# Side-chain replacements in a minibinder against a PadR family regulator

The starting design is a helical minibinder of 83 residues that rests its first two helices against a PadR family transcriptional regulator from Nocardioides. Every structure and change in binding described here comes from prediction, and none from experiment.

Target: MARRGESIELAVLGLLHESPMHGYELRKRLNLMLGWGRLLSYGSLYPALKKMLKASWIEERTVQKEGALQNRRPRIVYQLTEAGQDEFVRLMSEVGPTAWEDGNFDIRFAFFGRTDMEIRLRVLEGRRSRLQERLEKVQTQLSMTQKEMDQYASELQRHGVESVEREVKWLSDLINAERSQHPVEKPSQG

Starting design: MKVREILLAFIDEIDDEDDELAEDVWDAASEVDDDDDDIETLAKILKDLGVEGGKLYFLKFIFKKYGKGLSDALVAAYKALTS

Co-folded model of the target and the binder:
């Protein structure tokens, strides 16, 4: 999926923004961040890193191993270039549909700690509005066709609606928490 | 079969079982040319594995994944390098 490739690149940029790391450690960190259904193999990670190396977003550093190590291969550590730093900042500043659509939202949320509050709010609000739109369309469709659905199709649809409703609630709670971190301005003080 | 692809598949096989071996093999894979499919390259990498038991583990993986033919060829190439 083309959007998976963009998600991997963003996640790699963000992890290397925190610190340089070896490819083995990078893959372990990526799988923790991407969560359950997004496990990345080493065979998938290496081509992504190679593409980013060719784009000059990242670079390899060789680190000499100390002591009497049995092998003499230099250790390969990846780090962000200036171009990679600029690309990460550019991607994290996006607030449009690519920022809050499915696969990208989770990764951007993982890096909210390095994102301006104004941008965090816009991404959260965009996601919530998209899901609320989806709920409205589904509820309209169900009111038109519900009597003709079999028991299991109906149960599956109900499950899906409830999942989206739970996410909307979660997003609303996050938005409220973000706003309460700023002092309430008193518009009129007599 | 490309040497790098074989090495990356091995890392996937040993994931979470031997961090030191996996890191060593990742570094070896990073040095291999994209088009390298030479059994002698694999034999050189096998010779340079410093982790105890890593050579046997790699050979068992090759037999399991790619069969006796490749395994025998690798052993022969390895013996030629170490005799």
């Amino acid at each position: 999926m083309a959007r998976r490739g963009e998600s991997i690149e963003l996640a790699v940029l963000g992890l290397l923004h925190e610190s340089p790391m070896h490819g083995y450690e990078l893959r372990k960190r990526l799988n923790l961040m991407l969560g359950w259904g997004r496990l990345l193999s080493y065979g998938s990670l290496y081509p992504a890193l190679k593409k980013m190396l060719k784009a000059s977003w990242i670079e390899e550093r060789t680190v000499q191993k100390e002591g009497a190590l049995q092998n003499r291969r230099p250790r390969i550590v990846y780090q962000l270039t200036e171009a990679g730093q600029d690309e990460f900042v550019r991607l994290m500043s996006e607030v449009g549909p690519t920022a809050w659509e499915d696969g990208n939202f989770d990764i951007r949320f993982a890096f909210f700690g390095r994102t301006d509050m104004e941008i965090r709010l816009r991404v959260l609000e965009g996601r919530r509005s998209r899901l609320q739109e989806r709920l409205e369309k589904v509820q309209t469709q169900l009111s038109m066709t519900q009597k003709e659905m079999d028991q299991y199709a109906s149960e599956l649809q109900r499950h899906g609606v409830e999942s989206v409703e739970r996410e909307v609630k979660w997003l609303s709670d996050l938005i409220n928490a973000e706003r309460s971190q700023h002092p309430v301005e008193k518009p009129s003080q007599g | 079969m490309k040497v790098r692809e074989i090495l990356l598949a091995f890392i996937d096989e040993i994931d979470d079982e031997d961090d030191e071996l996996a890191e060593d093999v990742w570094d070896a894979a990073s040095e291999v040319d994209d088009d390298d499919d030479d059994i002698e390259t694999l034999a050189k990498i096998l010779k340079d594995l410093g982790v105890e038991g890593g050579k046997l583990y790699f050979l068992k993986f090759i037999f399991k994944k790619y069969g006796k033919g490749l395994s025998d060829a690798l052993v022969a190439a390895y013996k030629a390098l170490t005799s």

The binder's first helix lays Arg4, Leu8, Ile11 and Asp12 along the target surface around Tyr42 and Tyr46. Its second helix sets Trp26 among several target side chains and runs acidic residues past the target's Arg73 and Arg75. Each variant is compared with the working design, the best so far. Replaced residues are always the binder's.

## Alanine in place of Glu23, arginine in place of Trp26

Predicted affinity falls sharply, and the variant has no reliable docked position. Glu23 lies against target His22 and Tyr24. Trp26 contacts target His22, Gly23, Tyr42, Leu45, Tyr46 and Leu49 and hydrogen-bonds to Tyr78. A charged arginine probably suits this largely nonpolar pocket poorly, though the two replacements cannot be separated.

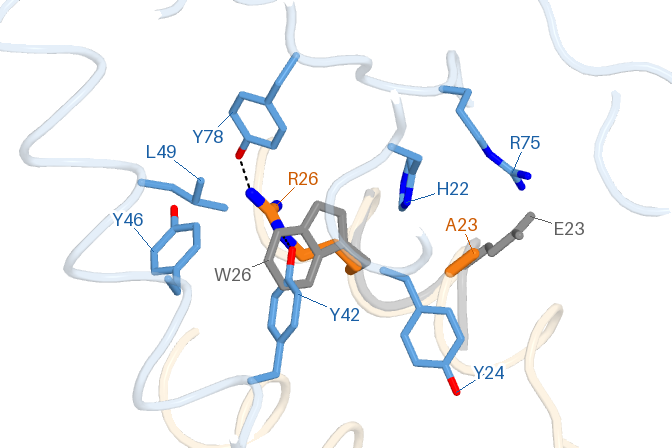
Arg26 and Ala23 near target His22, Tyr42, Tyr46 and Tyr78, with old side chains gray, new ones orange and target residues blue. These views use one predicted model apiece and draw its polar contacts as dashes; only those that persist from model to model count as bonds in the text.

## Serine in place of Asp12, glutamate in place of Asp48

Predicted affinity is essentially unchanged. Serine gives up Asp12's packing on target Ser41 and Tyr42 and its hydrogen bond to the Tyr42 backbone. The longer Glu48, on the third helix, gains a salt bridge to target Arg73. Loss and gain may cancel, or both may be minor.

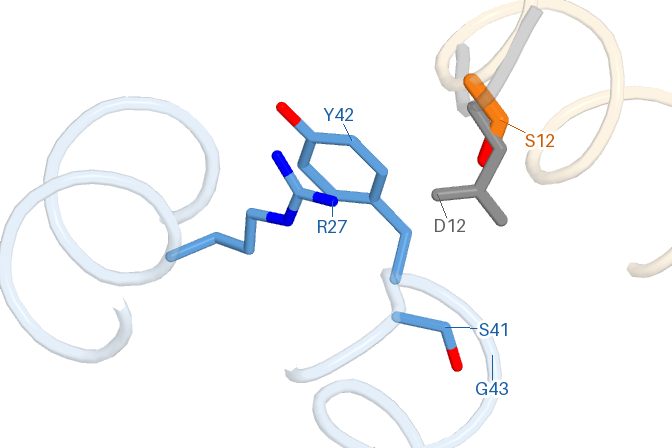
Serine in place of Asp12, beside target Ser41, Tyr42 and Gly43.

## Alanine in place of Asp12, leucine in place of Asp19, isoleucine in place of Ala22

The predicted effect is strongly negative, with no dependable placement of the binder. The variant removes Asp12's hydrogen bond, along with Asp19's hydrogen bond to target Tyr24 and salt bridge to target Lys28. Isoleucine may also crowd that tyrosine, against which Ala22 sits.

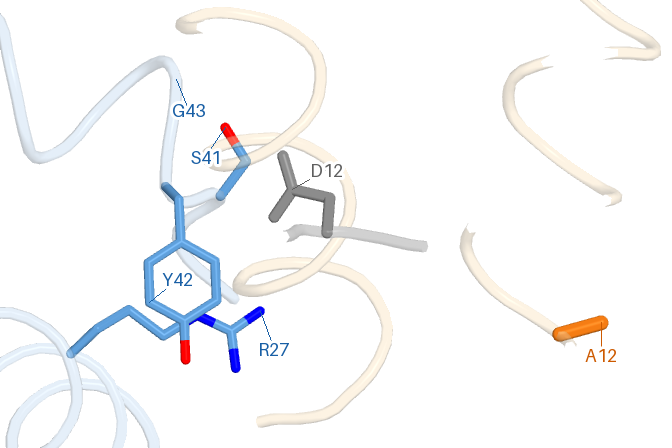
Alanine in place of Asp12, laid onto the earlier design's pose near target Ser41 and Tyr42.

## Methionine in place of Glu23, glutamate in place of Asp48

Predicted affinity rises, and this variant becomes the working design. Met23, on the second helix, keeps the contacts with target His22 and Tyr24 and extends to Arg75. Its flexible, nonpolar chain plausibly fits these rings better than a carboxylate does. Glu48 again pairs with target Arg73. Because it brought no net gain alongside Ser12, methionine is the likelier contributor, but it is not tested alone and several other salt bridges also shift.

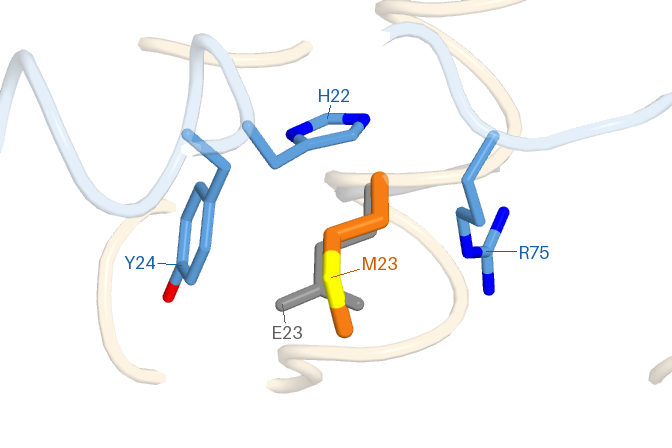
Methionine in place of Glu23, with target His22, Tyr24 and Arg75.

## Phenylalanine in place of Trp26, lysine in place of Tyr66

The predicted effect is negative. Phenylalanine stays in the pocket but no longer reaches target Leu45 or Leu49, and it lacks the ring NH to hydrogen-bond with target Tyr78. Position 66 makes no lasting target contact in either form, so the smaller ring is the likelier cause, although an effect on the binder's fold is possible.

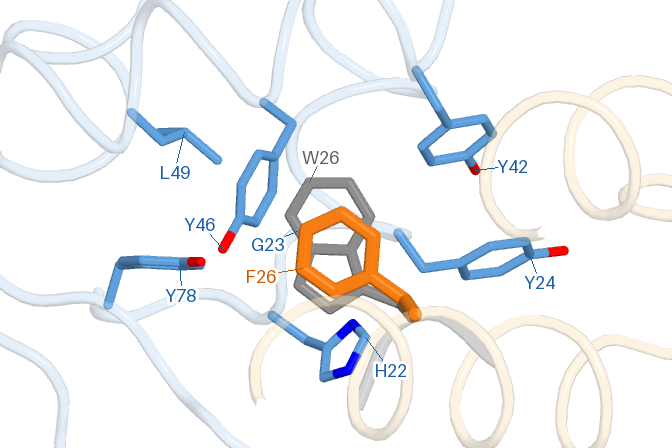
Phenylalanine in place of Trp26, among target His22, Tyr42, Tyr46, Leu49 and Tyr78.

## Alanine in place of both Ile11 and Lys44

Predicted affinity holds steady. Ala11 still touches target Tyr42, suggesting that this contact needs little bulk. Position 44 lies outside the interface.

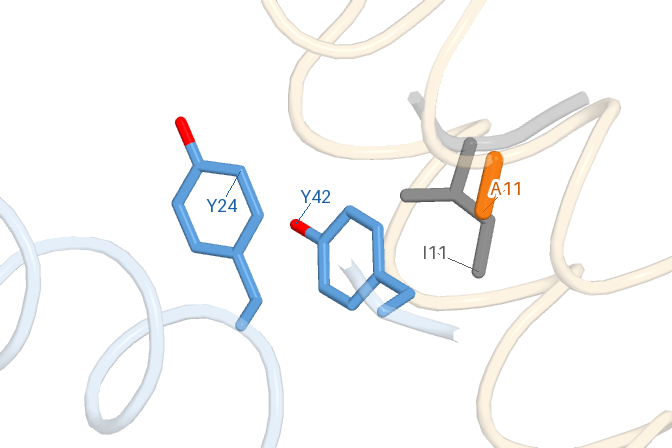
Alanine in place of Ile11, near target Tyr24 and Tyr42.

## Methionine in place of Phe10, alanine in place of Ser30

The predicted effect is neutral. Position 10 does not engage the target, and both serine and alanine at position 30 only graze target Tyr46 and Ile76. Binder residues Asp12, Asp15 and Asp16 each lose a polar contact without evident cost.

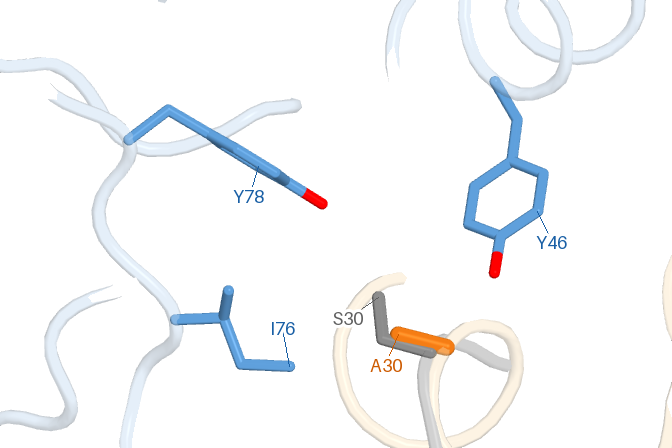
Alanine in place of Ser30, near target Tyr46, Ile76 and Tyr78.

## Alanine in place of Glu20, aspartate in place of Glu31

Predicted affinity hardly moves. Asp31 preserves the packing and salt bridge with target Arg73. Ala20 gives up salt bridges to target Lys65 and Arg75, but the binder's Asp27 picks up Lys65, so neighbouring acids may cover for one another.

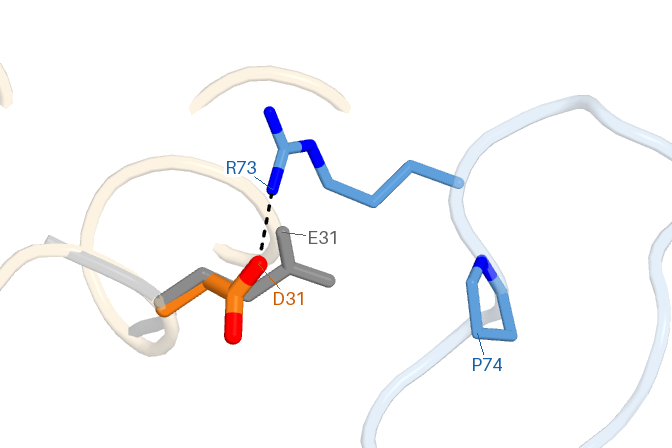
Aspartate in place of Glu31, beside target Arg73 and Pro74.

## Glutamate in place of Asp19, threonine in place of Ala22, isoleucine in place of Leu49

The predicted effect is positive, and all three replacements enter the working design. Thr22, on the second helix, touches both target Tyr24 and Tyr42, whereas alanine reaches only the first. A modestly larger side chain may fill this space better. Glu19 stays against target Tyr24 but loses the hydrogen bond, and the binder's Ile49 has no persistent target contact. The binder's Asp16 and Glu20 gain salt bridges to target Arg27 and Arg72, respectively, while other bridges lapse. No single replacement can be credited.

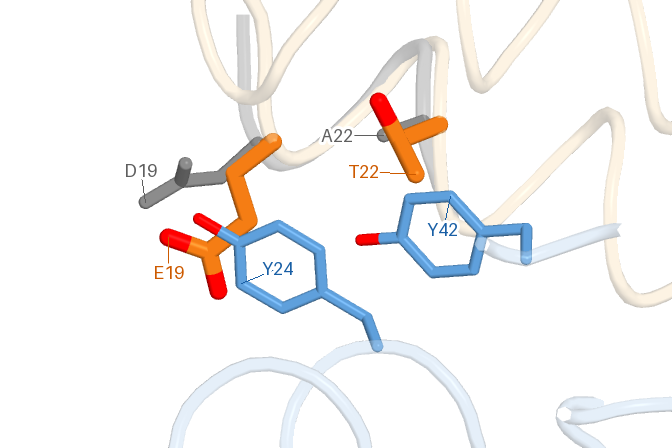
Thr22 and Glu19 in place of Ala22 and Asp19, with target Tyr24 and Tyr42.

## Alanine in place of Asp12, asparagine in place of Glu20

Predicted affinity falls. Ala12 loses contact with the target, including hydrogen bonds to the backbone of Tyr42 and Gly43, and Asn20 loses the bridge to target Arg72. Earlier variants tolerate serine at 12 and alanine at 20, so the cost may reflect the combined loss or the altered working design.

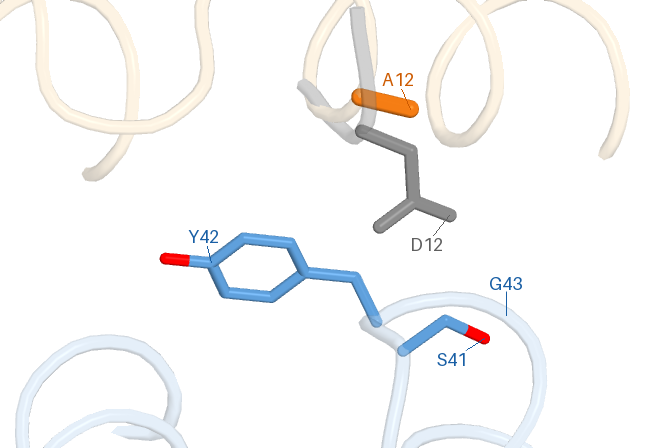
Alanine in place of Asp12, beside target Ser41, Tyr42 and Gly43.

## Alanine in place of Ile11, Ser30 and Ser83

There is no appreciable change in predicted affinity. Ala11 retains target Tyr42, Ala30 brushes the same target residues as serine, and the terminal position 83 stays out of the interface.

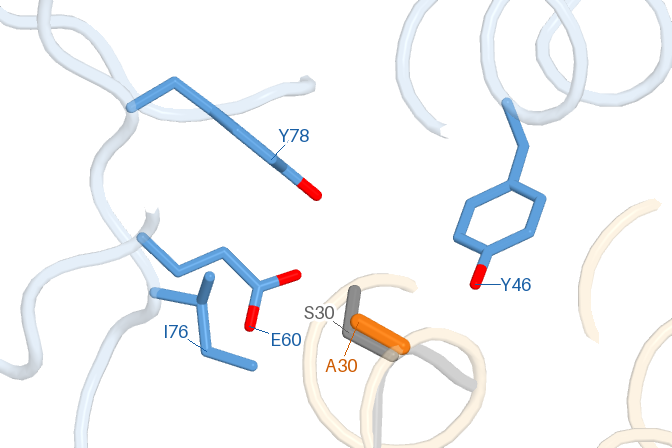
Alanine in place of Ser30, near target Tyr46, Glu60, Ile76 and Tyr78.

## Tryptophan in place of Asp27, glutamate in place of Ala28, leucine in place of Ser30

Predicted affinity falls steeply. Asp27 hydrogen-bonds to target His22 and the Ile76 backbone and forms a salt bridge with Arg75. Tryptophan trades all three for packing on target Arg73, Pro74 and Ile76. Glu28 adds a bridge to target Arg73 and Leu30 presses on target Tyr46 and Ile76, while the binder's Trp26 loses touch with target Leu45. The new contacts apparently cannot make up for the lost polar network, and the added bulk may disturb the pocket fit.

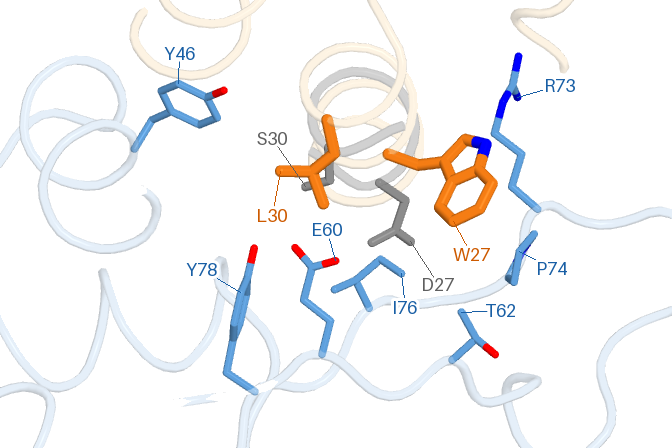
Trp27 and Leu30 in place of Asp27 and Ser30, near target Tyr46, Arg73, Pro74 and Ile76.

## Glycine in place of Asp16, phenylalanine in place of Trp26, proline in place of Ile39

The predicted effect is negative. Phe26 again misses target Leu45, Leu49 and the hydrogen bond to Tyr78. Gly16, in the loop between the first two helices, loses a salt bridge to target Arg27 and a hydrogen bond to Tyr42. Pro39 makes no stable target contact but could strain the third helix. Any of the three may contribute.

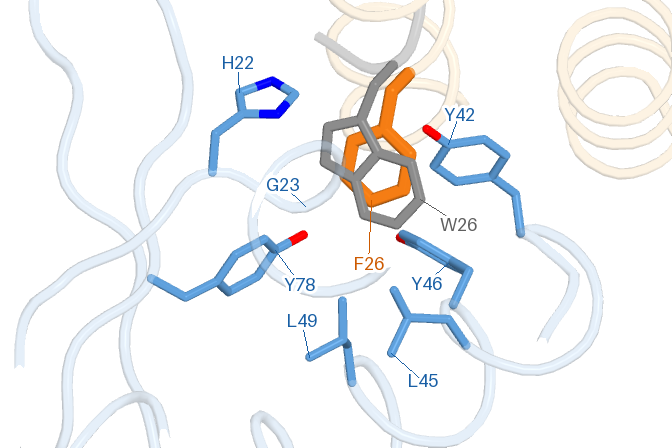
Phenylalanine in place of Trp26, among target Tyr42, Leu45, Tyr46, Leu49 and Tyr78.

## Asparagine in place of Asp15, isoleucine in place of Glu19, phenylalanine in place of Asp27

A large fall in predicted affinity follows, and the binder's position becomes uncertain. Three acids disappear: Asp15 pairs with target Arg27, Glu19 lies on target Tyr24, and Asp27 links target His22, Arg75 and Ile76. Both variants with an aromatic residue at 27 fare very poorly, which implicates that position without isolating it.

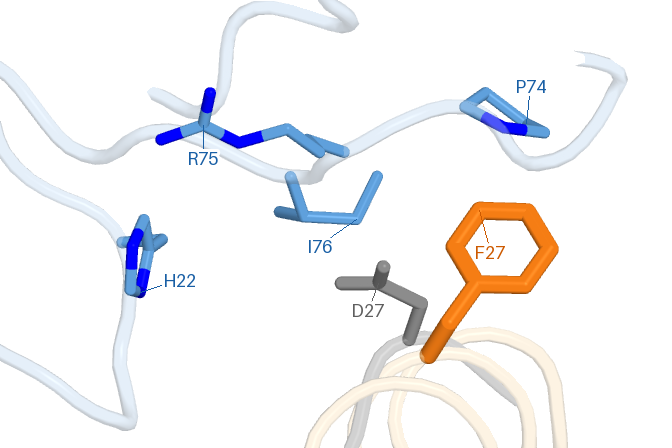
Phenylalanine in place of Asp27, near target His22, Arg75 and Ile76.

## Tyrosine in place of Ile11, asparagine in place of Asp16

Predicted affinity declines. Tyr11 contacts target Tyr42 as isoleucine does, but the binder's Thr22 loses that ring, perhaps through crowding. Asn16 touches target Tyr24 and hydrogen-bonds to Arg27 and Tyr42, yet cannot form a salt bridge. Either the added bulk or the lost charge could be responsible.

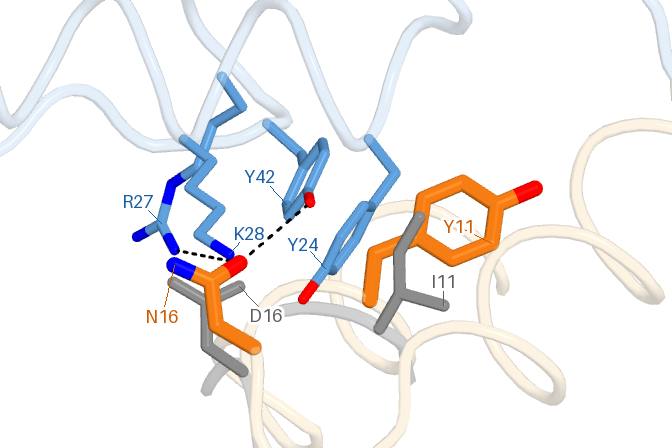
Asn16 and Tyr11 in place of Asp16 and Ile11, with target Tyr24, Arg27 and Tyr42.

## Alanine in place of Ile11, serine in place of Glu31

The predicted effect is negligible. Ala11 again keeps its contact with target Tyr42. Ser31 loses the salt bridge to target Arg73, suggesting that this pairing is dispensable, possibly because the binder's Glu48 also meets that arginine.

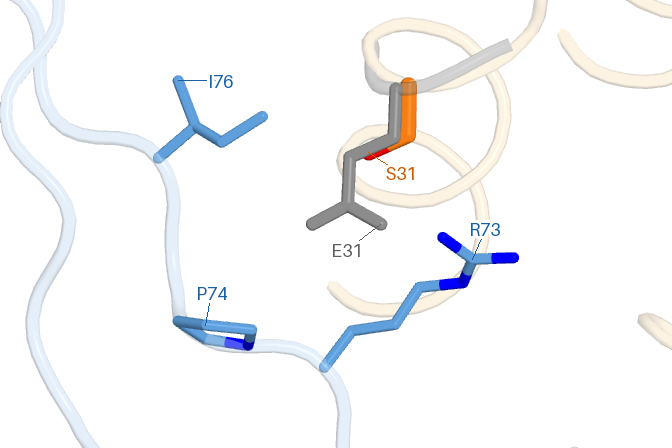
Serine in place of Glu31, near target Arg73, Pro74 and Ile76.

## The final design and what the target favors

The best design carries Glu19, Thr22, Met23, Glu48 and Ile49. Its predicted affinity exceeds that of the starting design, and its interface is modelled with confidence.

Final design: MKVREILLAFIDEIDDEDEELTMDVWDAASEVDDDDDDIETLAKILKEIGVEGGKLYFLKFIFKKYGKGLSDALVAAYKALTS

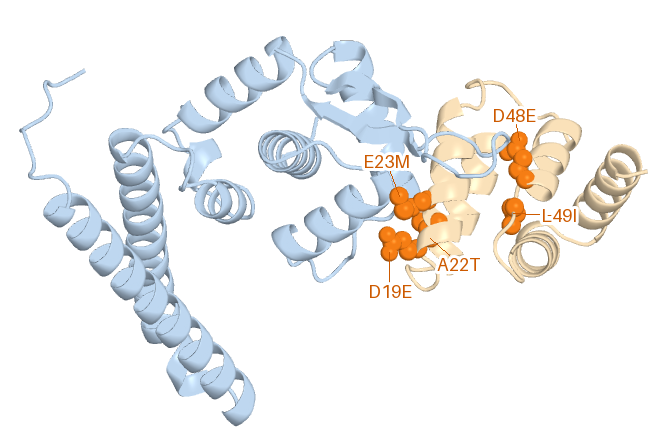
The final complex, with the target pale blue, the binder pale orange and side chains that differ from the start as orange spheres.

The predictions favor tryptophan at binder position 26, reaching target Leu45 and Leu49 and hydrogen-bonding to Tyr78, and aspartate at 27, linking target His22, Arg75 and the Ile76 backbone. Beside them, methionine at 23 and threonine at 22 accompany the gains, packing around target Tyr24. Acids at binder positions 12, 15, 16 and 19 appear worth keeping near target Tyr24, Arg27 and Tyr42, although serine is tolerated at 12. Positions 11 and 30 accept alanine, and 31 needs no charge.

The predictions disfavor a smaller or charged residue at 26, an aromatic residue at 27, added bulk at 11 or 30, and the removal of several interface acids at once. Each of these inferences rests on variants with more than one replacement.